Substitutions in an antibody Fv against Xfasm12_1748

The starting design is an antibody Fv that sits across a strand region and neighbouring helices of the UPF0102 protein Xfasm12_1748 from Xylella fastidiosa. All structures and binding outcomes here are computed predictions, and none comes from an experiment.

Target: MLNRRDCGAAVEVAARRHLERAGLRWLASNVCFRGGELDLVMYDVMSVVFVEVRYRQQESHGSAAQSVDRRKRRKLVMAAQLFLQRHPFLAQVPCRFDVVEGAGRPLQLHWIRDAFRLDDC

Starting design: VH: QVQLQQSGPRLVRPSQTLSLTCAISGDSVSRDHIQWSWIRQSPSRGLEWLGRTYYSVKWRNDYAVSVKSRITVNPDTSRNQFTLQLNSVTPEDTALYYCARGLESNSILSPAFAYWGQGTLVTVSS VL: QSALTQPASVSGSPGQSITISCTGTSSDVKRSGNVSWYQQHPDKAPKVLLYEVSKRPSGVSSRFSGSKSGNTASLTISGLQAEDQADYHCSSLASIPTIVFGGGTKLTVL

Backbone model:
Amino acid sequence: MLNRRDCGAAVEVAARRHLERAGLRWLASNVCFRGGELDLVMYDVMSVVFVEVRYRQQESHGSAAQSVDRRKRRKLVMAAQLFLQRHPFLAQVPCRFDVVEGAGRPLQLHWIRDAFRLDDC
Amino acid sequence: QVQLQQSGPRLVRPSQTLSLTCAISGDSVSRDHIQWSWIRQSPSRGLEWLGRTYYSVKWRNDYAVSVKSRITVNPDTSRNQFTLQLNSVTPEDTALYYCARGLESNSILSPAFAYWGQGTLVTVSS
Amino acid sequence: QSALTQPASVSGSPGQSITISCTGTSSDVKRSGNVSWYQQHPDKAPKVLLYEVSKRPSGVSSRFSGSKSGNTASLTISGLQAEDQADYHCSSLASIPTIVFGGGTKLTVL
Repeated sequence: MLNRRDCGAAVEVAARRHLERAGLRWLASNVCFRGGELDLVMYDVMSVVFVEVRYRQQESHGSAAQSVDRRKRRKLVMAAQLFLQRHPFLAQVPCRFDVVEGAGRPLQLHWIRDAFRLDDC
Repeated sequence: QVQLQQSGPRLVRPSQTLSLTCAISGDSVSRDHIQWSWIRQSPSRGLEWLGRTYYSVKWRNDYAVSVKSRITVNPDTSRNQFTLQLNSVTPEDTALYYCARGLESNSILSPAFAYWGQGTLVTVSS
Repeated sequence: QSALTQPASVSGSPGQSITISCTGTSSDVKRSGNVSWYQQHPDKAPKVLLYEVSKRPSGVSSRFSGSKSGNTASLTISGLQAEDQADYHCSSLASIPTIVFGGGTKLTVL
């Protein structure tokens, strides 16, 4: 039986591959800043997409995107801003925040595009 | 030990196709997200990244704009190698050609070339 | 013109520290955050010294260090030794997915 960290890593890999099949390009994973971490950073020619990856052992009673609280959103926005400072050629490209939730056995992925914006804090 | 061994002709006539092969030992060309590149070096242009291939969900290619219309980089999983094809060559394509493997990294935004082939000097002339 | 500018040559005496600069000259390269550095001896393939500005792969001497300020990355070689005489190249991501190299710097150890 996988421990919780191993399940989280497997869900992140599955999410990355799911987004790549949909046409996004992978830029980075597990980018750490003081005060926050970005799970996945993806790109299409239209957007930089910051993706929060969640895993729940049971199918949730409600949307995972709706469960990203305001404090978590602020941390993600700060981390995204620091990421963009490190890669300023992305500053001219719009960005958005998506959520991918993995749940169940077998693993099912639910991708919520544009779950929140930079100004939702 | 990861080693890259290059082969291919050293003289190519203008308008022909330059073809080079990079054989891999100690790693697999199909290893997830590992990037396999061709880089060339000349006195006038220095080091110049040409393009890459890598596997992520499917085989993917990225090519430098300067050669994008003429270049193909292909993996060969059965022989554990990858190839460069550069069409319609001119004397400006005369260079020392290297194959290279990227780092194992969580980011393609920070490319670095950790392993290099021995180099193949290709001359394009009549 | 290379999108990354390096001095054509630099020299130093054994035991000194020297610094080689790498400056982005286009708007895309000026915005790049990460730089890698390579050492190349005559008739040899380049060897990676640093990546992500300042990280050293296993097996690279701690005499090699890197930093970045604004658009300029720097490679510093401390305790200069005769075997450090080589060409040095910087590289950066210019735009996704394009990778560029600097024009190279010839280091002479006097």

Residues are numbered sequentially along each chain. The third heavy-chain loop lies along target Trp26 to Ser29, while the first two reach the target helix bearing Arg16, Arg17 and Glu20. The light chain meets target Pro88 and Phe89. Each mutant is made from, and compared with, the running best, initially this design.

What happens when heavy-chain Ser107 goes to Gly and Ile108 to Thr? Ser107 hydrogen-bonds to the backbone of target Leu27 and rests on Ala28, while Ile108 lies against target Trp26 and Leu27 and pairs its backbone with that of Leu27. The mutant is predicted to impair binding severely. It cannot be placed reliably on the target; a more flexible, less hydrophobic loop may be why, though neither substitution is tested alone.

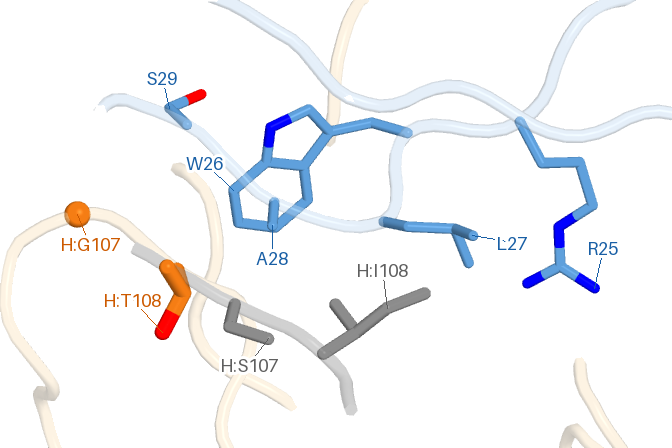
Heavy-chain Ser107 to Gly and Ile108 to Thr are laid onto the earlier pose beside target Arg25 to Ser29, with old side chains gray, new ones orange and target residues blue. Here and below, any dashes link polar atoms that lie close in one sampled model; some don't hold up in repeat predictions, and the text doesn't count them.

What if the same heavy-chain pair, lying along target Trp26 to Ala28, changes by Ser107 to Asp and Ile108 to Trp? Predicted binding is about unchanged, and the starting design stays. Asp107 makes no lasting contact, and Trp108 leans on target Arg25. The broad indole ring may compensate for the lost contacts.

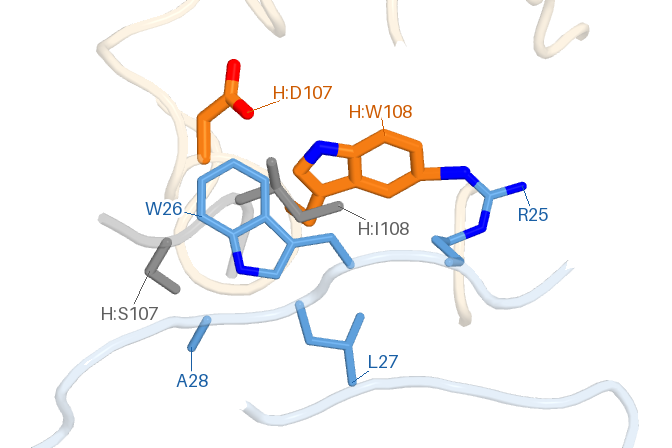
Heavy-chain Ser107 to Asp and Ile108 to Trp are shown with target Arg25 to Ala28.

How does heavy-chain Ser56 to Phe fare alongside Ser107 to Asp? These serines hydrogen-bond to target Glu20 and the Leu27 backbone, respectively. A large loss of binding is predicted, and no dependable pose emerges. A bulky ring may fit poorly beside Glu20, but Asp107, here without Trp108, could also contribute.

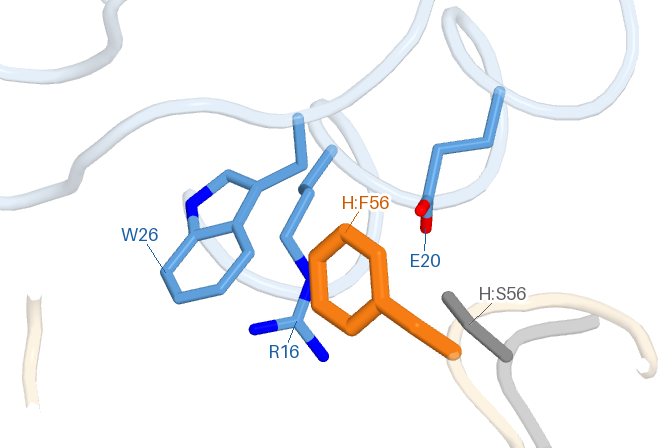
Heavy-chain Ser56 to Phe is laid onto the earlier pose near target Arg16, Glu20 and Trp26.

What comes of heavy-chain Ser107 to Thr with light-chain Leu93 to Pro? Ser107 contacts target Leu27 and Ala28, and Leu93 only grazes target Phe89. Together they are predicted to improve binding greatly, and this mutant becomes the running best. Thr107 keeps both of serine's contacts, and Pro93 settles against Phe89. Light-chain Asp28 also reaches Phe89, and light-chain Glu52 forms a salt bridge with target Arg86. Branched threonine and cyclic proline may each steady a loop, but their contributions cannot be separated.

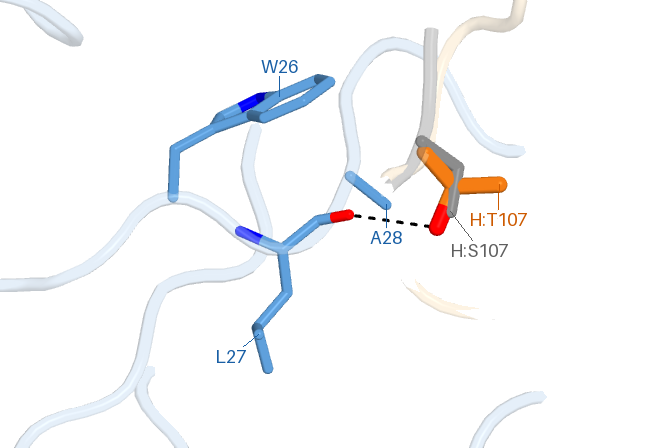
Heavy-chain Ser107 to Thr is shown with target Trp26, Leu27 and Ala28.

What does heavy-chain Ile108 to Pro do? The isoleucine touches target Trp26 and Leu27 and shares a backbone hydrogen bond with Leu27. This substitution is predicted to impair binding. Proline keeps the packing but, having no amide hydrogen, cannot donate a backbone bond. Heavy-chain Leu109 bonds to Leu27 instead, and heavy-chain Asn106 loses its bonds to target Ser29, suggesting a less favorable alignment along the strand.

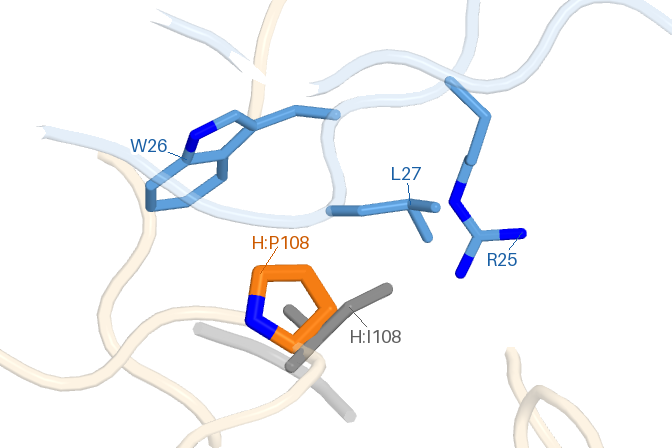
Heavy-chain Ile108 to Pro appears beside target Arg25, Trp26 and Leu27.

And heavy-chain Leu109 to Lys? The leucine nestles among target Leu27, Phe83, His87 and Phe89. Predicted binding falls sharply, leaving no trustworthy pose. The likely cause is the cost of burying a charge in this largely hydrophobic patch.

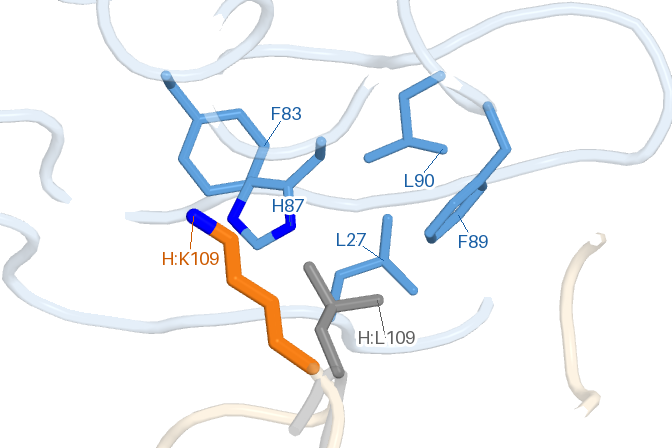
Heavy-chain Leu109 to Lys is laid onto the earlier pose among target Leu27, Phe83, His87 and Phe89.

What follows from heavy-chain Asp32 to Gly? In the running best, Asp32 forms a salt bridge with target Arg16. The change is predicted to impair binding greatly, and the complex becomes uncertain. Losing the negative charge beside an arginine-rich helix probably matters, and glycine may also loosen the loop.

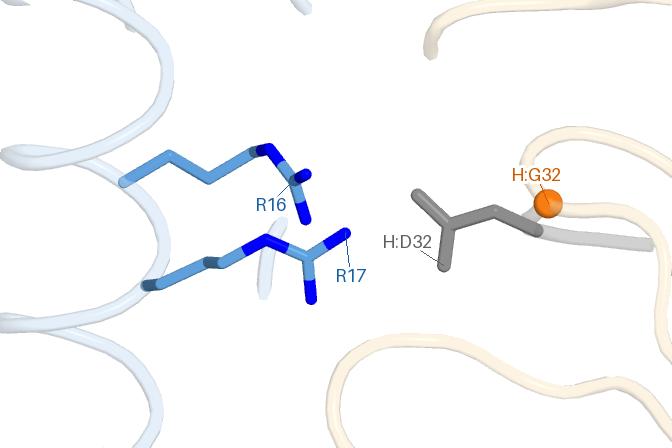
Heavy-chain Asp32 to Gly is laid onto the earlier pose next to target Arg16 and Arg17.

How do heavy-chain Ser105 to Gly and Thr107 to Asn affect the design? Ser105 brushes target Trp26, and Thr107 contacts target Leu27 and Ala28. Binding is predicted to be far weaker. Neither new residue holds a steady contact, and heavy-chain His33 lets go of target Arg16, although contacts appear elsewhere, including heavy-chain Asn106 against Trp26. The pair may disturb how the heavy chain is seated.

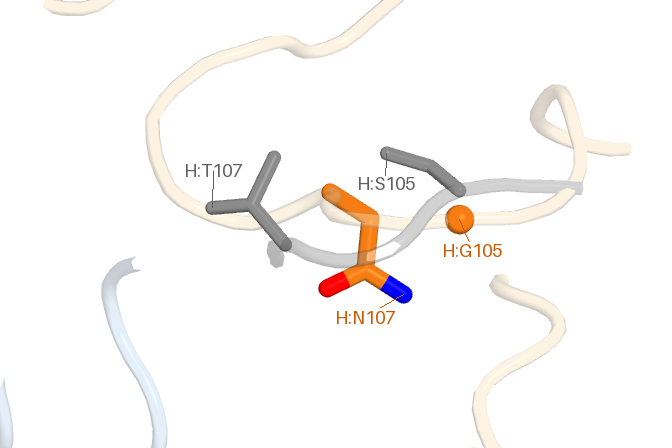
Heavy-chain Ser105 to Gly and Thr107 to Asn are shown with the old binder laid onto the new pose.

What about heavy-chain Ser56 to Ala, at the serine that hydrogen-bonds to target Glu20? Predicted binding hardly moves, and the running best stands. Alanine only skims Glu20, but heavy-chain His33 switches to it from target Arg16, and heavy-chain Arg60 bonds to its backbone. These new partners may offset the missing hydroxyl.

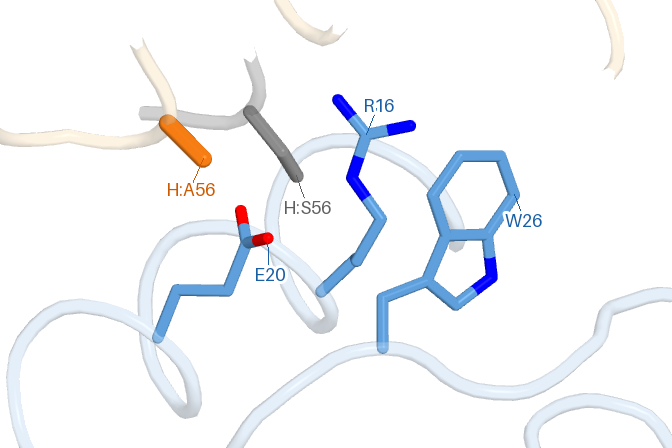
Heavy-chain Ser56 to Ala is shown with target Arg16, Glu20 and Trp26.

What results from heavy-chain Thr107 to Glu with light-chain Ser95 to Thr? Thr107 bonds to the target Leu27 backbone and rests on Ala28, while Ser95 grazes target Phe89. The pair is predicted to impair binding. Glu107 stays on Ala28 and gains a salt bridge to target Arg86 and a hydrogen bond to His87, but loses the Leu27 bond; Thr95 still only grazes Phe89. The new polar contacts may not repay the lost bond and the cost of stripping water from a carboxylate.

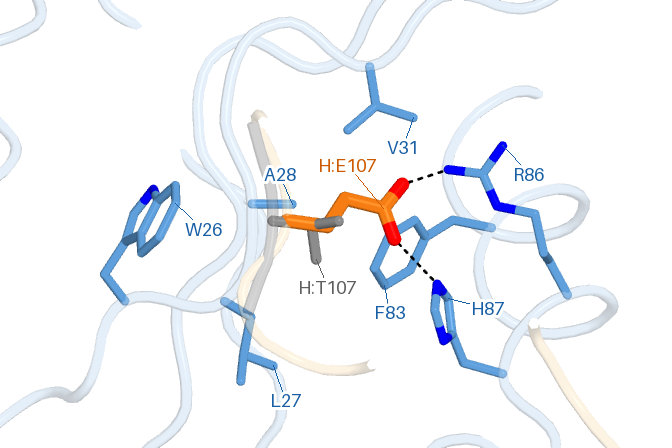
Heavy-chain Thr107 to Glu appears with target Leu27, Ala28, Arg86 and His87.

How do light-chain Val29 to Ile and Gly33 to Asp fare? Val29 lightly touches target Pro88, and Gly33 hydrogen-bonds through its backbone to target Arg86. This mutant is predicted to impair binding severely. With no reliable pose, contacts cannot explain the loss, though either larger side chain might distort the loop.

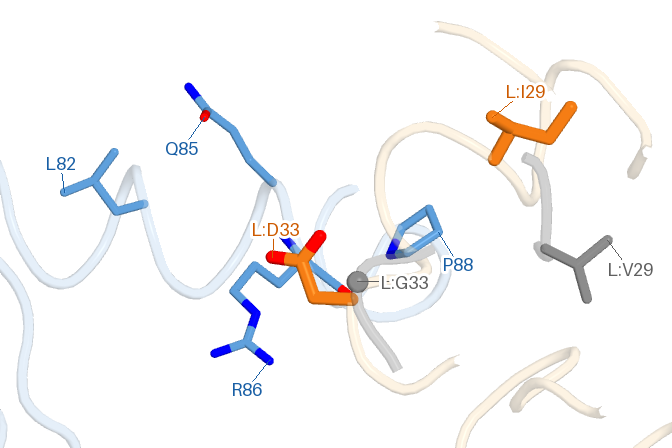
Light-chain Val29 to Ile and Gly33 to Asp are laid onto the earlier pose near target Gln85, Arg86 and Pro88.

What if heavy-chain Tyr54 to Gly accompanies light-chain Gly33 to Leu? Tyr54 hydrogen-bonds to target Arg25, and Gly33 to target Arg86. Predicted binding drops steeply, and the antibody finds no well-defined position. Removing the tyrosine plausibly costs both a bond and structural support, but the leucine may share the blame.

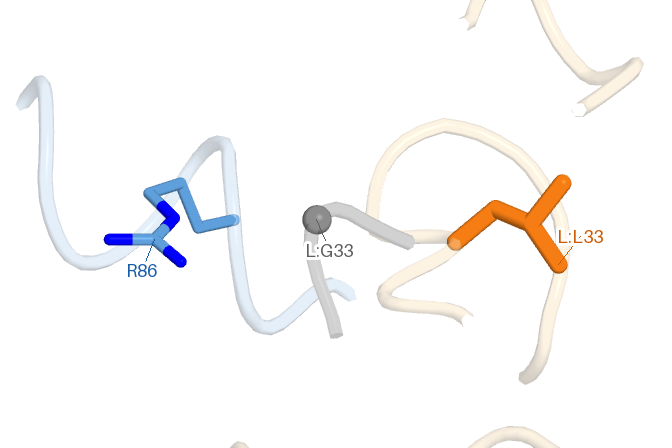
Light-chain Gly33 to Leu is laid onto the earlier pose beside target Arg86.

What happens with heavy-chain Asn106 to Thr and light-chain Gly33 to Glu? Asn106 bonds to the backbone of target Ser29, and Gly33 to target Arg86. Predicted binding stays about level, so the running best is kept. Thr106 has no stable contact, whereas Glu33 retains the backbone pairing with Arg86 and also lies against it. A loss and a gain may cancel, and light-chain position 33 evidently can hold more than glycine.

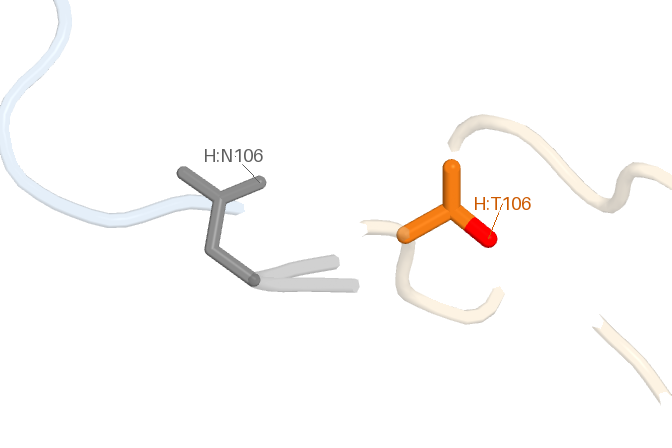
Heavy-chain Asn106 to Thr is shown with the old binder laid onto the new pose.

What does light-chain Pro97 to Asp do, where the proline just reaches target Arg25? It is predicted to improve binding and joins the running best. Asp97 also just reaches Arg25, while light-chain Asp28 and Glu52 lose their contacts with target Phe89 and Arg86. Direct contacts do not explain the gain, but attraction between aspartate and arginine might.

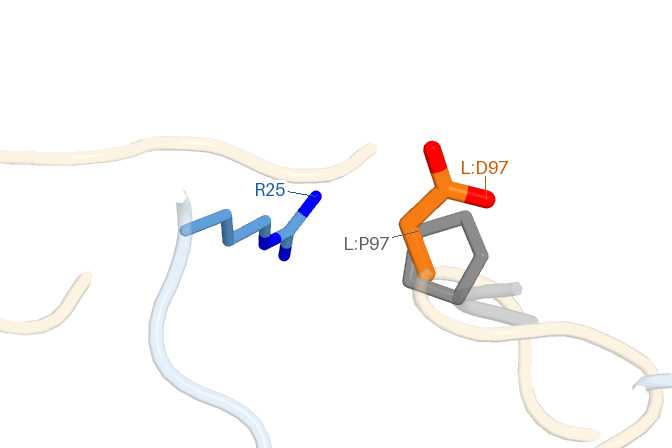
Light-chain Pro97 to Asp appears beside target Arg25.

How does heavy-chain Ser56 to Ala behave with light-chain Arg31 to Leu? Ser56 bonds to target Glu20, and Arg31 now only brushes target Pro88. The mutant is predicted to improve binding, and both substitutions are carried forward. Ala56 and Leu31 touch those partners only lightly. Heavy-chain His33 bonds to Glu20, while heavy-chain Arg60 gives up a salt bridge with it and approaches target Arg25. Since Ala56 alone is neutral in an earlier background, the gain may come from removing the light-chain positive charge near an arginine-rich surface.

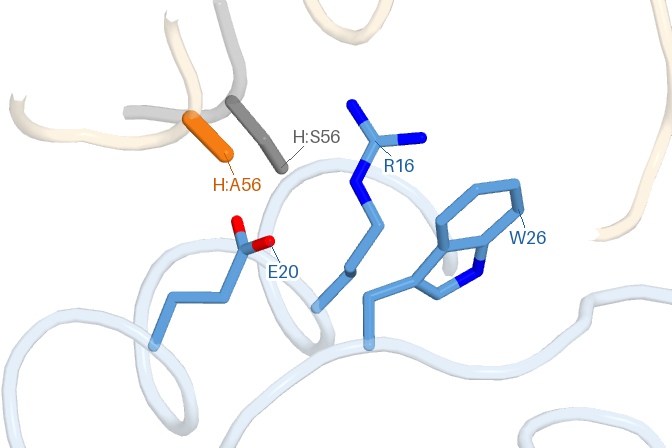
Heavy-chain Ser56 to Ala is drawn near target Arg16, Glu20 and Trp26.

What comes of light-chain Ser95 to Pro, where the serine skims target Phe89? This substitution is predicted to impair binding and is not kept. Pro95 skims Phe89 too, and light-chain Ile96 gains contact with target Leu90. These contacts offer no clear explanation; proline may constrain the loop unfavorably.

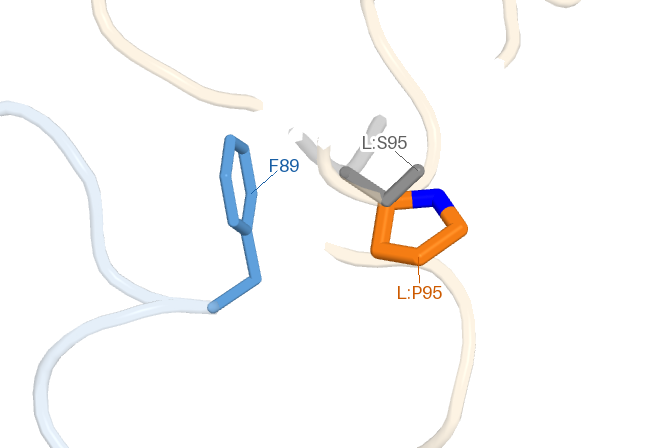
Light-chain Ser95 to Pro is shown beside target Phe89.

The best design overall carries heavy-chain Ser56 to Ala and Ser107 to Thr, with light-chain Arg31 to Leu, Leu93 to Pro and Pro97 to Asp. It is predicted to bind far better than the start, through a confidently modelled interface in which Asp97 forms a salt bridge with target Arg25.

Best design: VH: QVQLQQSGPRLVRPSQTLSLTCAISGDSVSRDHIQWSWIRQSPSRGLEWLGRTYYAVKWRNDYAVSVKSRITVNPDTSRNQFTLQLNSVTPEDTALYYCARGLESNTILSPAFAYWGQGTLVTVSS VL: QSALTQPASVSGSPGQSITISCTGTSSDVKLSGNVSWYQQHPDKAPKVLLYEVSKRPSGVSSRFSGSKSGNTASLTISGLQAEDQADYHCSSPASIDTIVFGGGTKLTVL

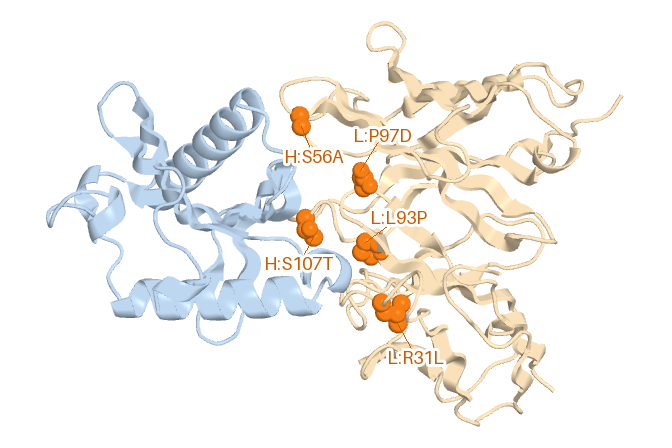
The whole final complex is shown with the target pale blue, the binder pale orange and side chains that differ from the start as orange spheres.

For this target, the predictions favor a heavy-chain loop that hydrogen-bonds along the backbone of target Leu27 and Ser29, with a small hydroxyl side chain at 107, a sizeable hydrophobic one at 108 and leucine at 109. They favor acidic residues facing the arginines: heavy-chain Asp32 at target Arg16 and Arg17, and light-chain Asp97 joining heavy-chain Asp62 and Tyr54 at target Arg25. In the preferred light chain, Pro93 rests on target Phe89 and the backbone at position 33 pairs with target Arg86.

The predictions argue against lysine at heavy-chain 109, glycine at heavy-chain 32, and proline at heavy-chain 108 or light-chain 95. Less firmly, because the evidence comes from paired substitutions, they favor keeping heavy-chain 56 small and heavy-chain Tyr54 in place.